# Antibody Fv variants against a Prochlorococcus TIR domain

The starting design is an antibody Fv that sits across a strand and an adjoining loop of its target, a TIR domain from Prochlorococcus. Every structure and every effect on binding described here is computed rather than measured.

Target sequence: MDKDSRKLTEEAWLICPNWTEVRRFTKNRNNKDKFFEYMFVDSGIVVGSNGESPPFMKTRKEIKIEDARKEYQQLITSGWQVTEPKW

Starting design: VH: EVQLVQSGAEVKKPGESLKISCKGSGYTSTNYYIGWVRQMPGKGLEWMGDIDPDKSITYYSEKFKVQVTISADKSISTAYLQWSSLKASDTAMYYCARRIYGGIPAFDYWGQGTLVTVSS VL: DIVMTQTPLSLSVTPGQPASISCRSSQSLLDSGGKTLLHWYLQKPGQSPQLLIYEVSNRFEGVPDRFSGSGSGTDFTLKISRVEAEDVGVYYCMQVLQIPYTFGQGTKVEIK

Binder residues are marked HC (heavy chain) or LC (light chain), and unmarked residues belong to the target. Numbering runs sequentially along each chain and follows no antibody scheme.

The interface centers on target F56, which is surrounded by HC Y33, HC W47, HC D50, HC Y59, HC R99, LC I99 and LC Y101. The binder also hydrogen-bonds to the target backbone: HC Y59 at P54 and P55, HC Y33 and HC R99 at M57, and the main chain of HC Y101 at R60. Elsewhere, LC S32 hydrogen-bonds to E21 and R23. Each trial is built on the running best, initially the starting design, and compared with it.

Trial 1. HC R99I, in CDR-H3, is predicted to weaken binding. The arginine lies against target F56 and hydrogen-bonds to the M57 backbone. Isoleucine is shorter and its side chain cannot make that bond, which may explain the result, although the variant has no reliable pose to inspect.

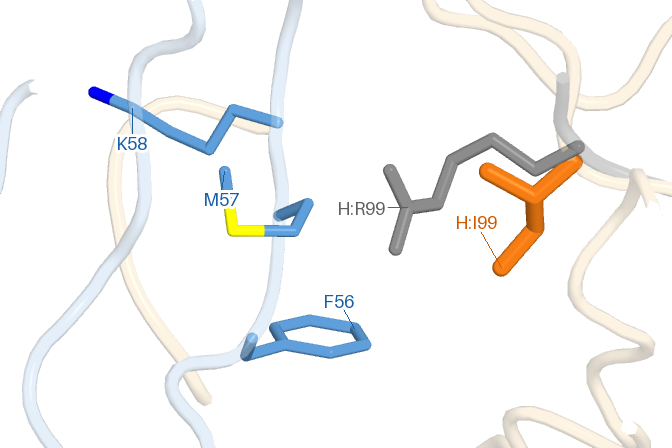
HC R99I overlaid on the earlier pose, with the old side chain in gray, the new one in orange and target F56, M57 and K58 in blue. In every panel, a dashed line is a polar contact in that particular model; some don't hold up in repeat predictions, and the text doesn't count them.

Trial 2. With HC Y33F in CDR-H1 and HC R99E together, predicted affinity falls. Both original residues touch F56 and bond to the M57 backbone. Phenylalanine lacks the hydroxyl and glutamate reverses the charge, so either could disturb that arrangement. The complex is not modelled with confidence, and the effects cannot be separated.

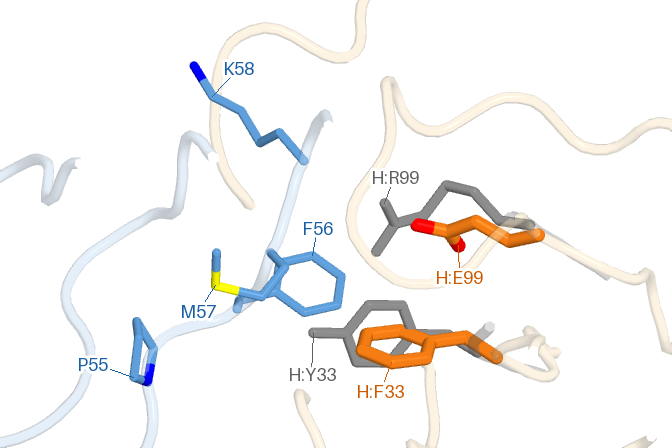
HC Y33F and HC R99E overlaid on the earlier pose, beside target P55, F56, M57 and K58.

Trial 3. The CDR-L1 substitution LC D31N lowers predicted affinity. The aspartate only grazes target K58, and the variant's placement is uncertain. Asparagine has nearly the same shape without the charge, so attraction to the lysine may matter more than the slight contact suggests.

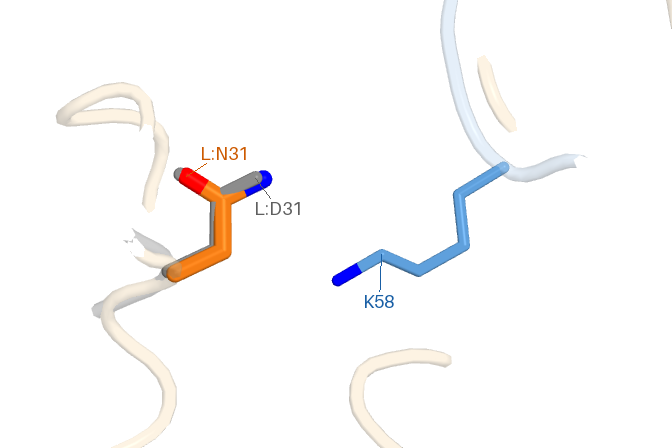
LC D31N superimposed on the earlier pose, with target K58.

Trial 4. Combining HC D50Y in CDR-H2 with LC D31G is predicted to weaken binding. HC D50 rests against F56, where a tyrosine might be too bulky, while glycine removes the LC carboxylate near K58. No dependable pose emerges, and either substitution could be responsible.

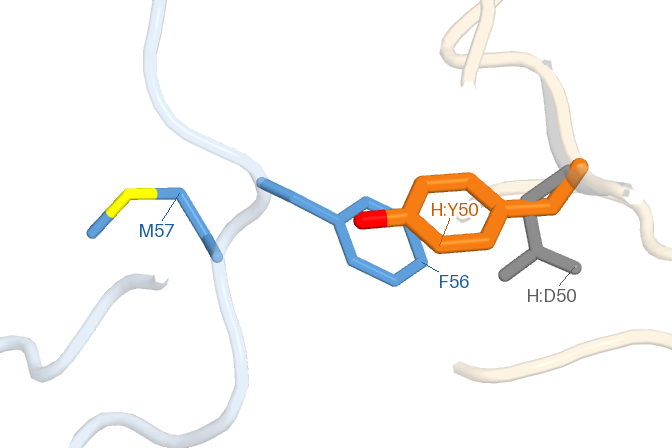
HC D50Y overlaid on the earlier pose, next to target F56 and M57.

Trial 5. HC N31R, in CDR-H1, makes predicted affinity fall. The asparagine has only marginal contact with target R60. An arginine here could be repelled by that residue, but the binding mode is unresolved and the contacts give no firm explanation.

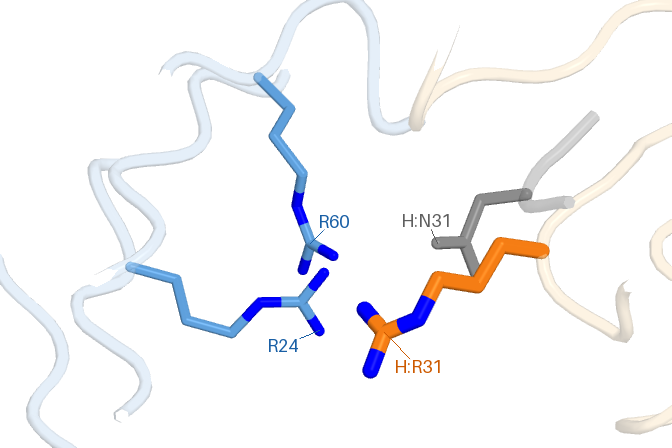
HC N31R with target R24 and R60.

Trial 6. HC R99T is predicted to weaken binding. Threonine is polar, but probably too short to reach the M57 backbone or cover F56 as arginine does. The variant cannot be placed confidently, so this remains an inference.

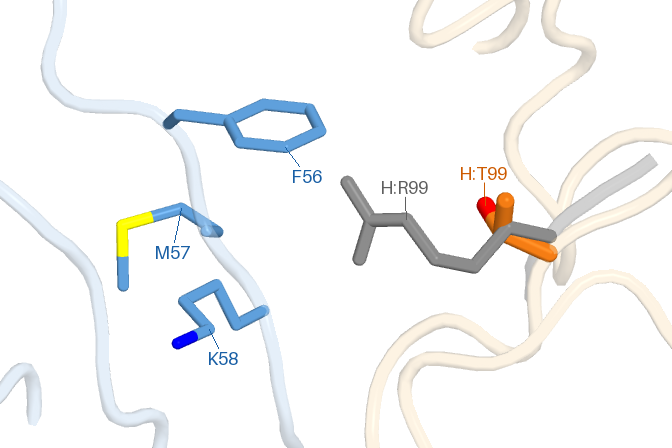
HC R99T beside target F56, M57 and K58.

Trial 7. HC Y101F, in CDR-H3, leaves predicted affinity about unchanged. The ring still lies along M57, T59 and R60, and the main-chain bond to R60 persists, but the hydrogen bond to R24 and the contact with K58 disappear. In possible compensation, HC R99 bonds to the K58 backbone and LC L37 meets K58. The running best keeps its tyrosine.

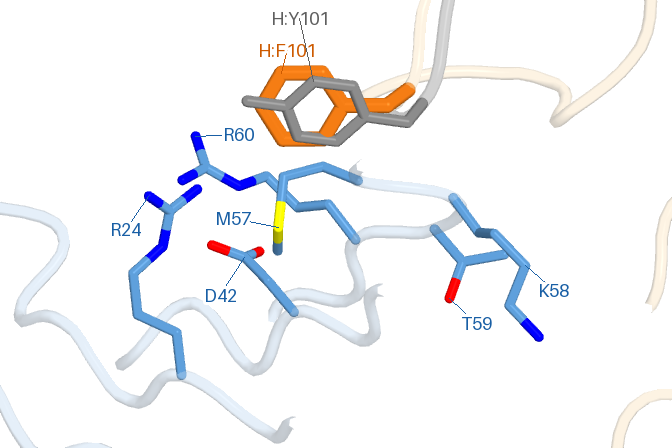
HC Y101F among target R24, D42, M57, K58, T59 and R60.

Trial 8. When HC Y33K is paired with LC I99T in CDR-L3, predicted affinity falls. The tyrosine contacts F56 and M57, and the isoleucine contacts I45 and F56. Both replacements are more polar and plausibly suit this hydrophobic patch less well, but the pose is uncertain and neither is tested alone.

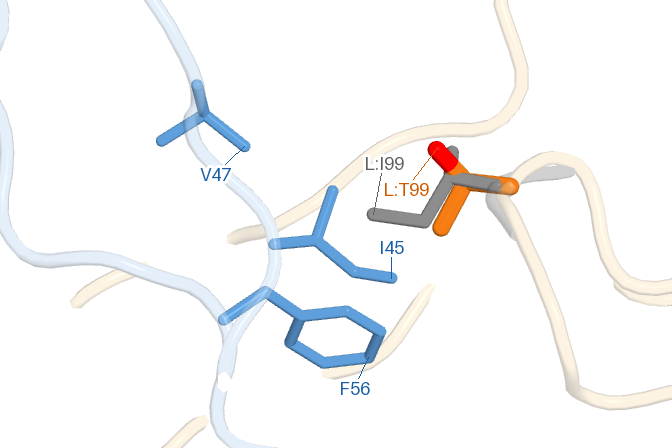
LC I99T superimposed on the earlier pose, with target I45, V47 and F56.

Trial 9. HC D50W is predicted to weaken binding. A large indole replaces the small aspartate beside F56, and no trustworthy pose results. Crowding is a reasonable guess, and it would also fit the tyrosine tried here in trial 4.

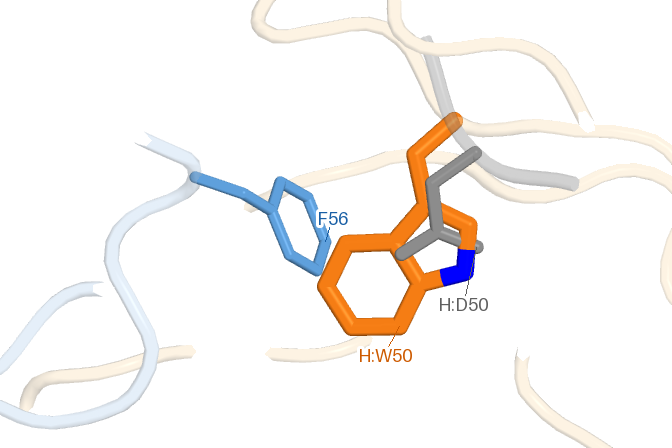
HC D50W next to target F56.

Trial 10. With HC R99L, predicted affinity falls. Leucine could offer F56 a hydrophobic surface but has no side-chain donor for the M57 backbone, and its actual placement is unclear. The isoleucine, glutamate, threonine and leucine variants are all consistent with a need for both arginine's reach and its hydrogen bonding. The starting design is still the running best.

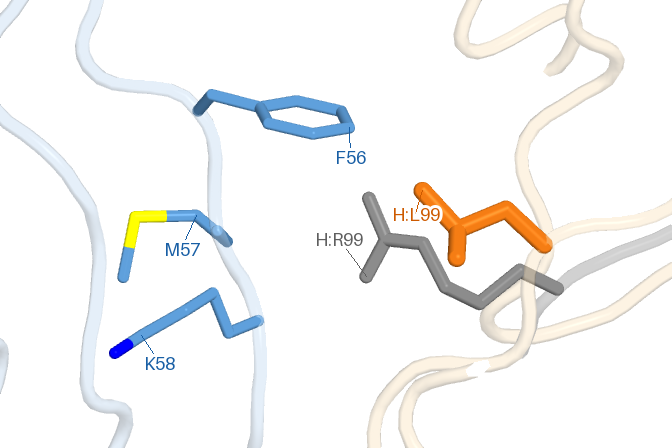
HC R99L with target F56, M57 and K58.

Trial 11. HC G102K, in CDR-H3, is predicted to strengthen binding and is carried forward. Glycine hardly reaches R60, whereas lysine lies against it despite their shared positive charge. Elsewhere, HC K55 meets P54, LC K35 meets T59 and LC D31 forms a salt bridge with K58, while HC Y101 gives up its packing against R60. The added contacts may outweigh the repulsion.

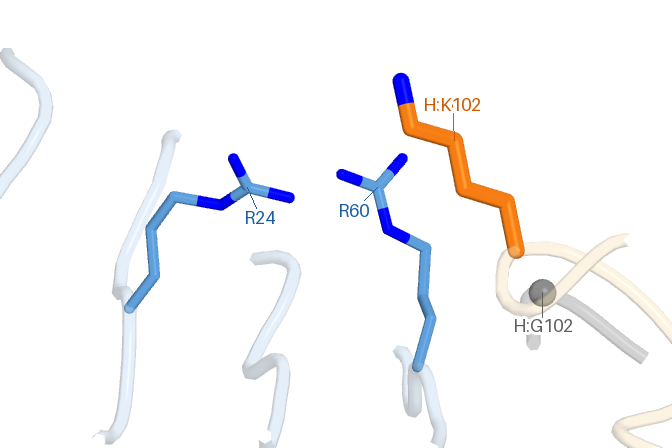
HC G102K beside target R24 and R60.

Trial 12. With LC Y101L in CDR-L3, predicted affinity rises sharply, and this variant becomes the running best. Leucine keeps the contact with F56, while the framework residue HC W47 loses its own. LC D31 gains a hydrogen bond to S43, LC K35 bonds to the R60 backbone, and HC K102 now also sits near the positive R24. The smaller side chain may let F56 settle differently, bringing CDR-L1 into better contact.

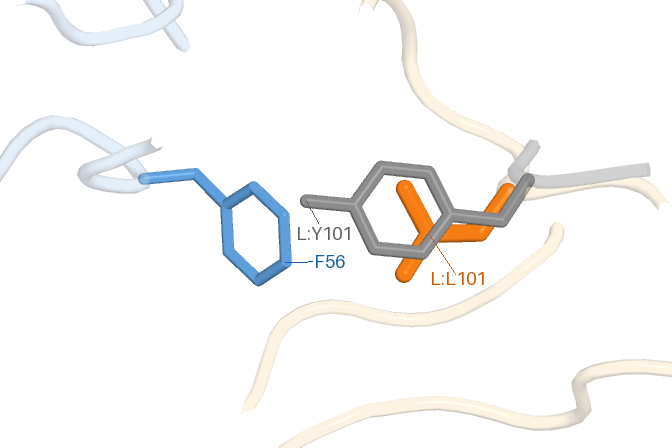
LC Y101L with target F56.

Trial 13. HC Y33R is predicted to weaken binding greatly. Tyrosine supplies a ring against F56 and M57 and a hydrogen bond to the M57 backbone, and the arginine variant has no well-defined pose. As with lysine in trial 8, a flexible, charged side chain seems a poor substitute for that ring.

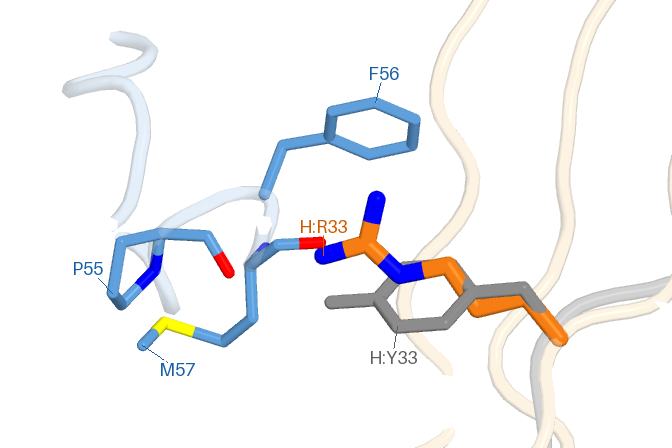
HC Y33R overlaid on the earlier pose, near target P55, F56 and M57.

Trial 14. HC Y101F, now made on the updated running best, causes a large fall in predicted affinity. Phenylalanine still lies along the strand and keeps the main-chain bond to R60, but loses the hydrogen bond to R24 and a contact with D42. HC K55 also leaves P54, and the charge of HC K102 is no longer close to R24 and R60. The gains seen in trial 7 do not recur, which may be why the same substitution is neutral there and costly here.

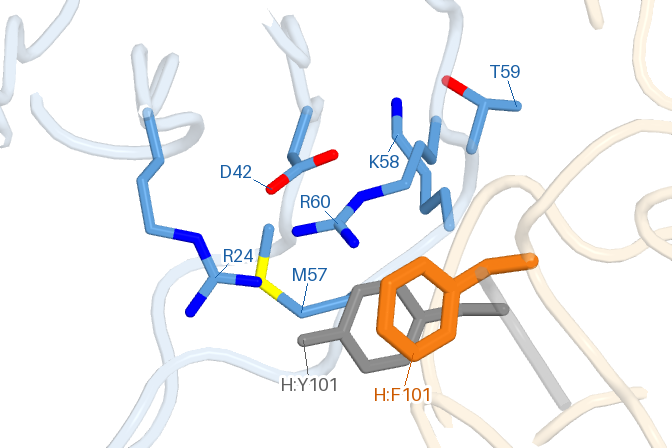
HC Y101F with target R24, D42 and the stretch from M57 to R60.

Trial 15. HC K102D together with LC E55Y, in CDR-L2, is predicted to weaken binding. Aspartate stays against R60 and removes the like-charge pairing, while tyrosine makes fuller contact with T59 than glutamate does. However, HC K55 loses P54, LC D31 loses its bond to S43, and a backbone hydrogen bond from LC G33 to K61 disappears. These losses may outweigh the local gains, but cannot be assigned to either substitution.

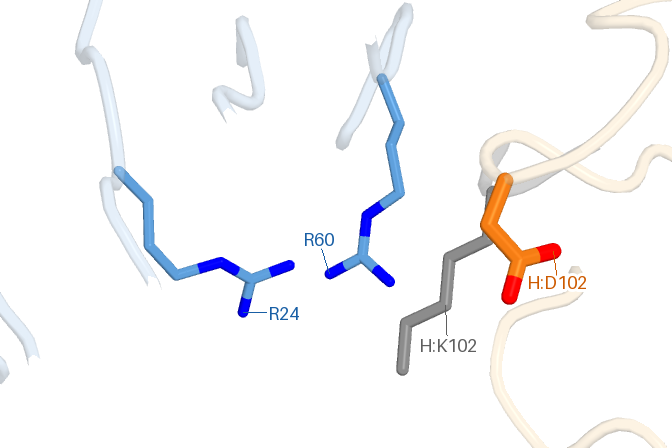
HC K102D near target R24 and R60.

Trial 16. With HC K102E alone, predicted affinity falls. Glutamate looks like a natural partner for R60 and does touch it, as does the ring of HC Y101, but no salt bridge appears. The contacts of HC K55 with P54, LC G33 with K61 and LC K35 with T59 are lost. This position seems to act more through the overall fit than through local charge matching, and lysine stays.

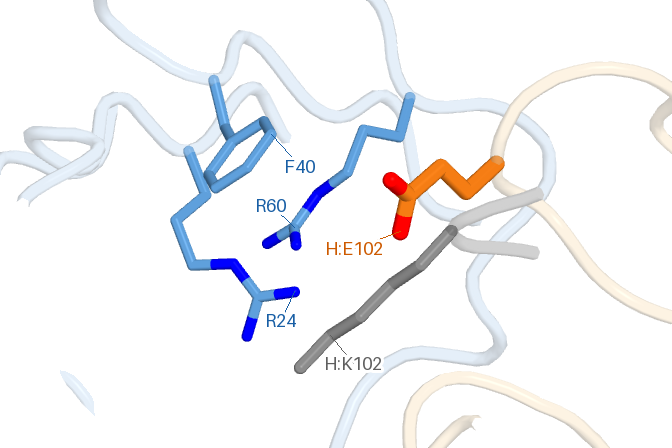
HC K102E with target R24, F40 and R60.

Trial 17. LC K35S in CDR-L1 and LC V96T in CDR-L3 are together predicted to strengthen binding, and both are kept. Serine gives up the lysine's bond to the R60 backbone and only brushes T59. Threonine, like the valine before it, scarcely contacts K58. The contacts do not explain the gain, and neither substitution can be credited alone.

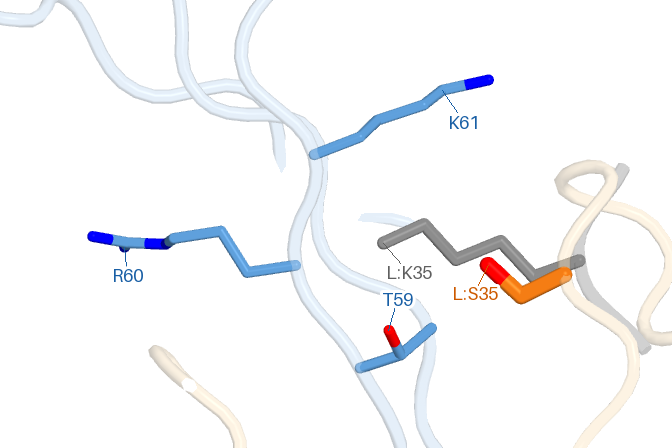
LC K35S beside target T59, R60 and K61.

The best design overall is the trial 17 variant, which carries HC G102K, LC K35S, LC V96T and LC Y101L. Its predicted affinity is far higher than that of the starting design, and its interface is modelled with confidence.

Final design: VH: EVQLVQSGAEVKKPGESLKISCKGSGYTSTNYYIGWVRQMPGKGLEWMGDIDPDKSITYYSEKFKVQVTISADKSISTAYLQWSSLKASDTAMYYCARRIYKGIPAFDYWGQGTLVTVSS VL: DIVMTQTPLSLSVTPGQPASISCRSSQSLLDSGGSTLLHWYLQKPGQSPQLLIYEVSNRFEGVPDRFSGSGSGTDFTLKISRVEAEDVGVYYCMQTLQIPLTFGQGTKVEIK

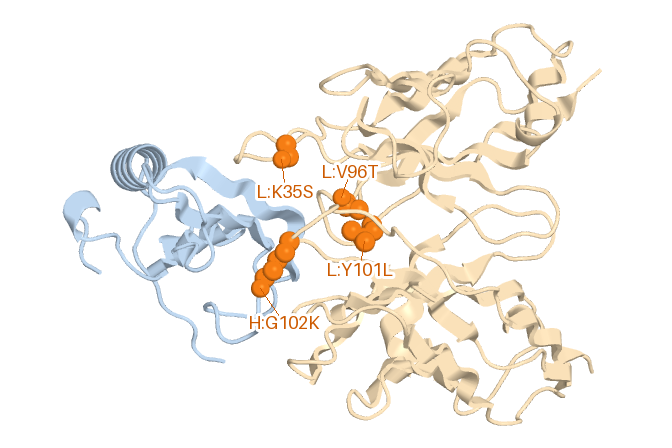
The whole final complex, with the target in pale blue, the binder in pale orange and the side chains that differ from the start as orange spheres.

Against this target, the predictions favor a binder that encloses F56 and hydrogen-bonds to the backbone between P54 and R60. Tyrosines at HC 33 and HC 59 and arginine at HC 99 combine packing with those bonds, although HC 59 is never varied. Tyrosine at HC 101 lies along the strand, and its hydroxyl, which reaches R24, matters in the later background. Around F56, the favored set also includes a small aspartate at HC 50, isoleucine at LC 99 and, most clearly, leucine in place of tyrosine at LC 101.

Toward the edge of the site, the predictions favor aspartate at LC 31 facing K58, lysine at HC 102 against R60, and serine at LC 35 paired with threonine at LC 96. They disfavor large aromatics at HC 50, shorter side chains at HC 99, positive residues at HC 33 and arginine at HC 31. They also disfavor replacing the HC 102 lysine with an acidic residue, even though target arginines lie nearby.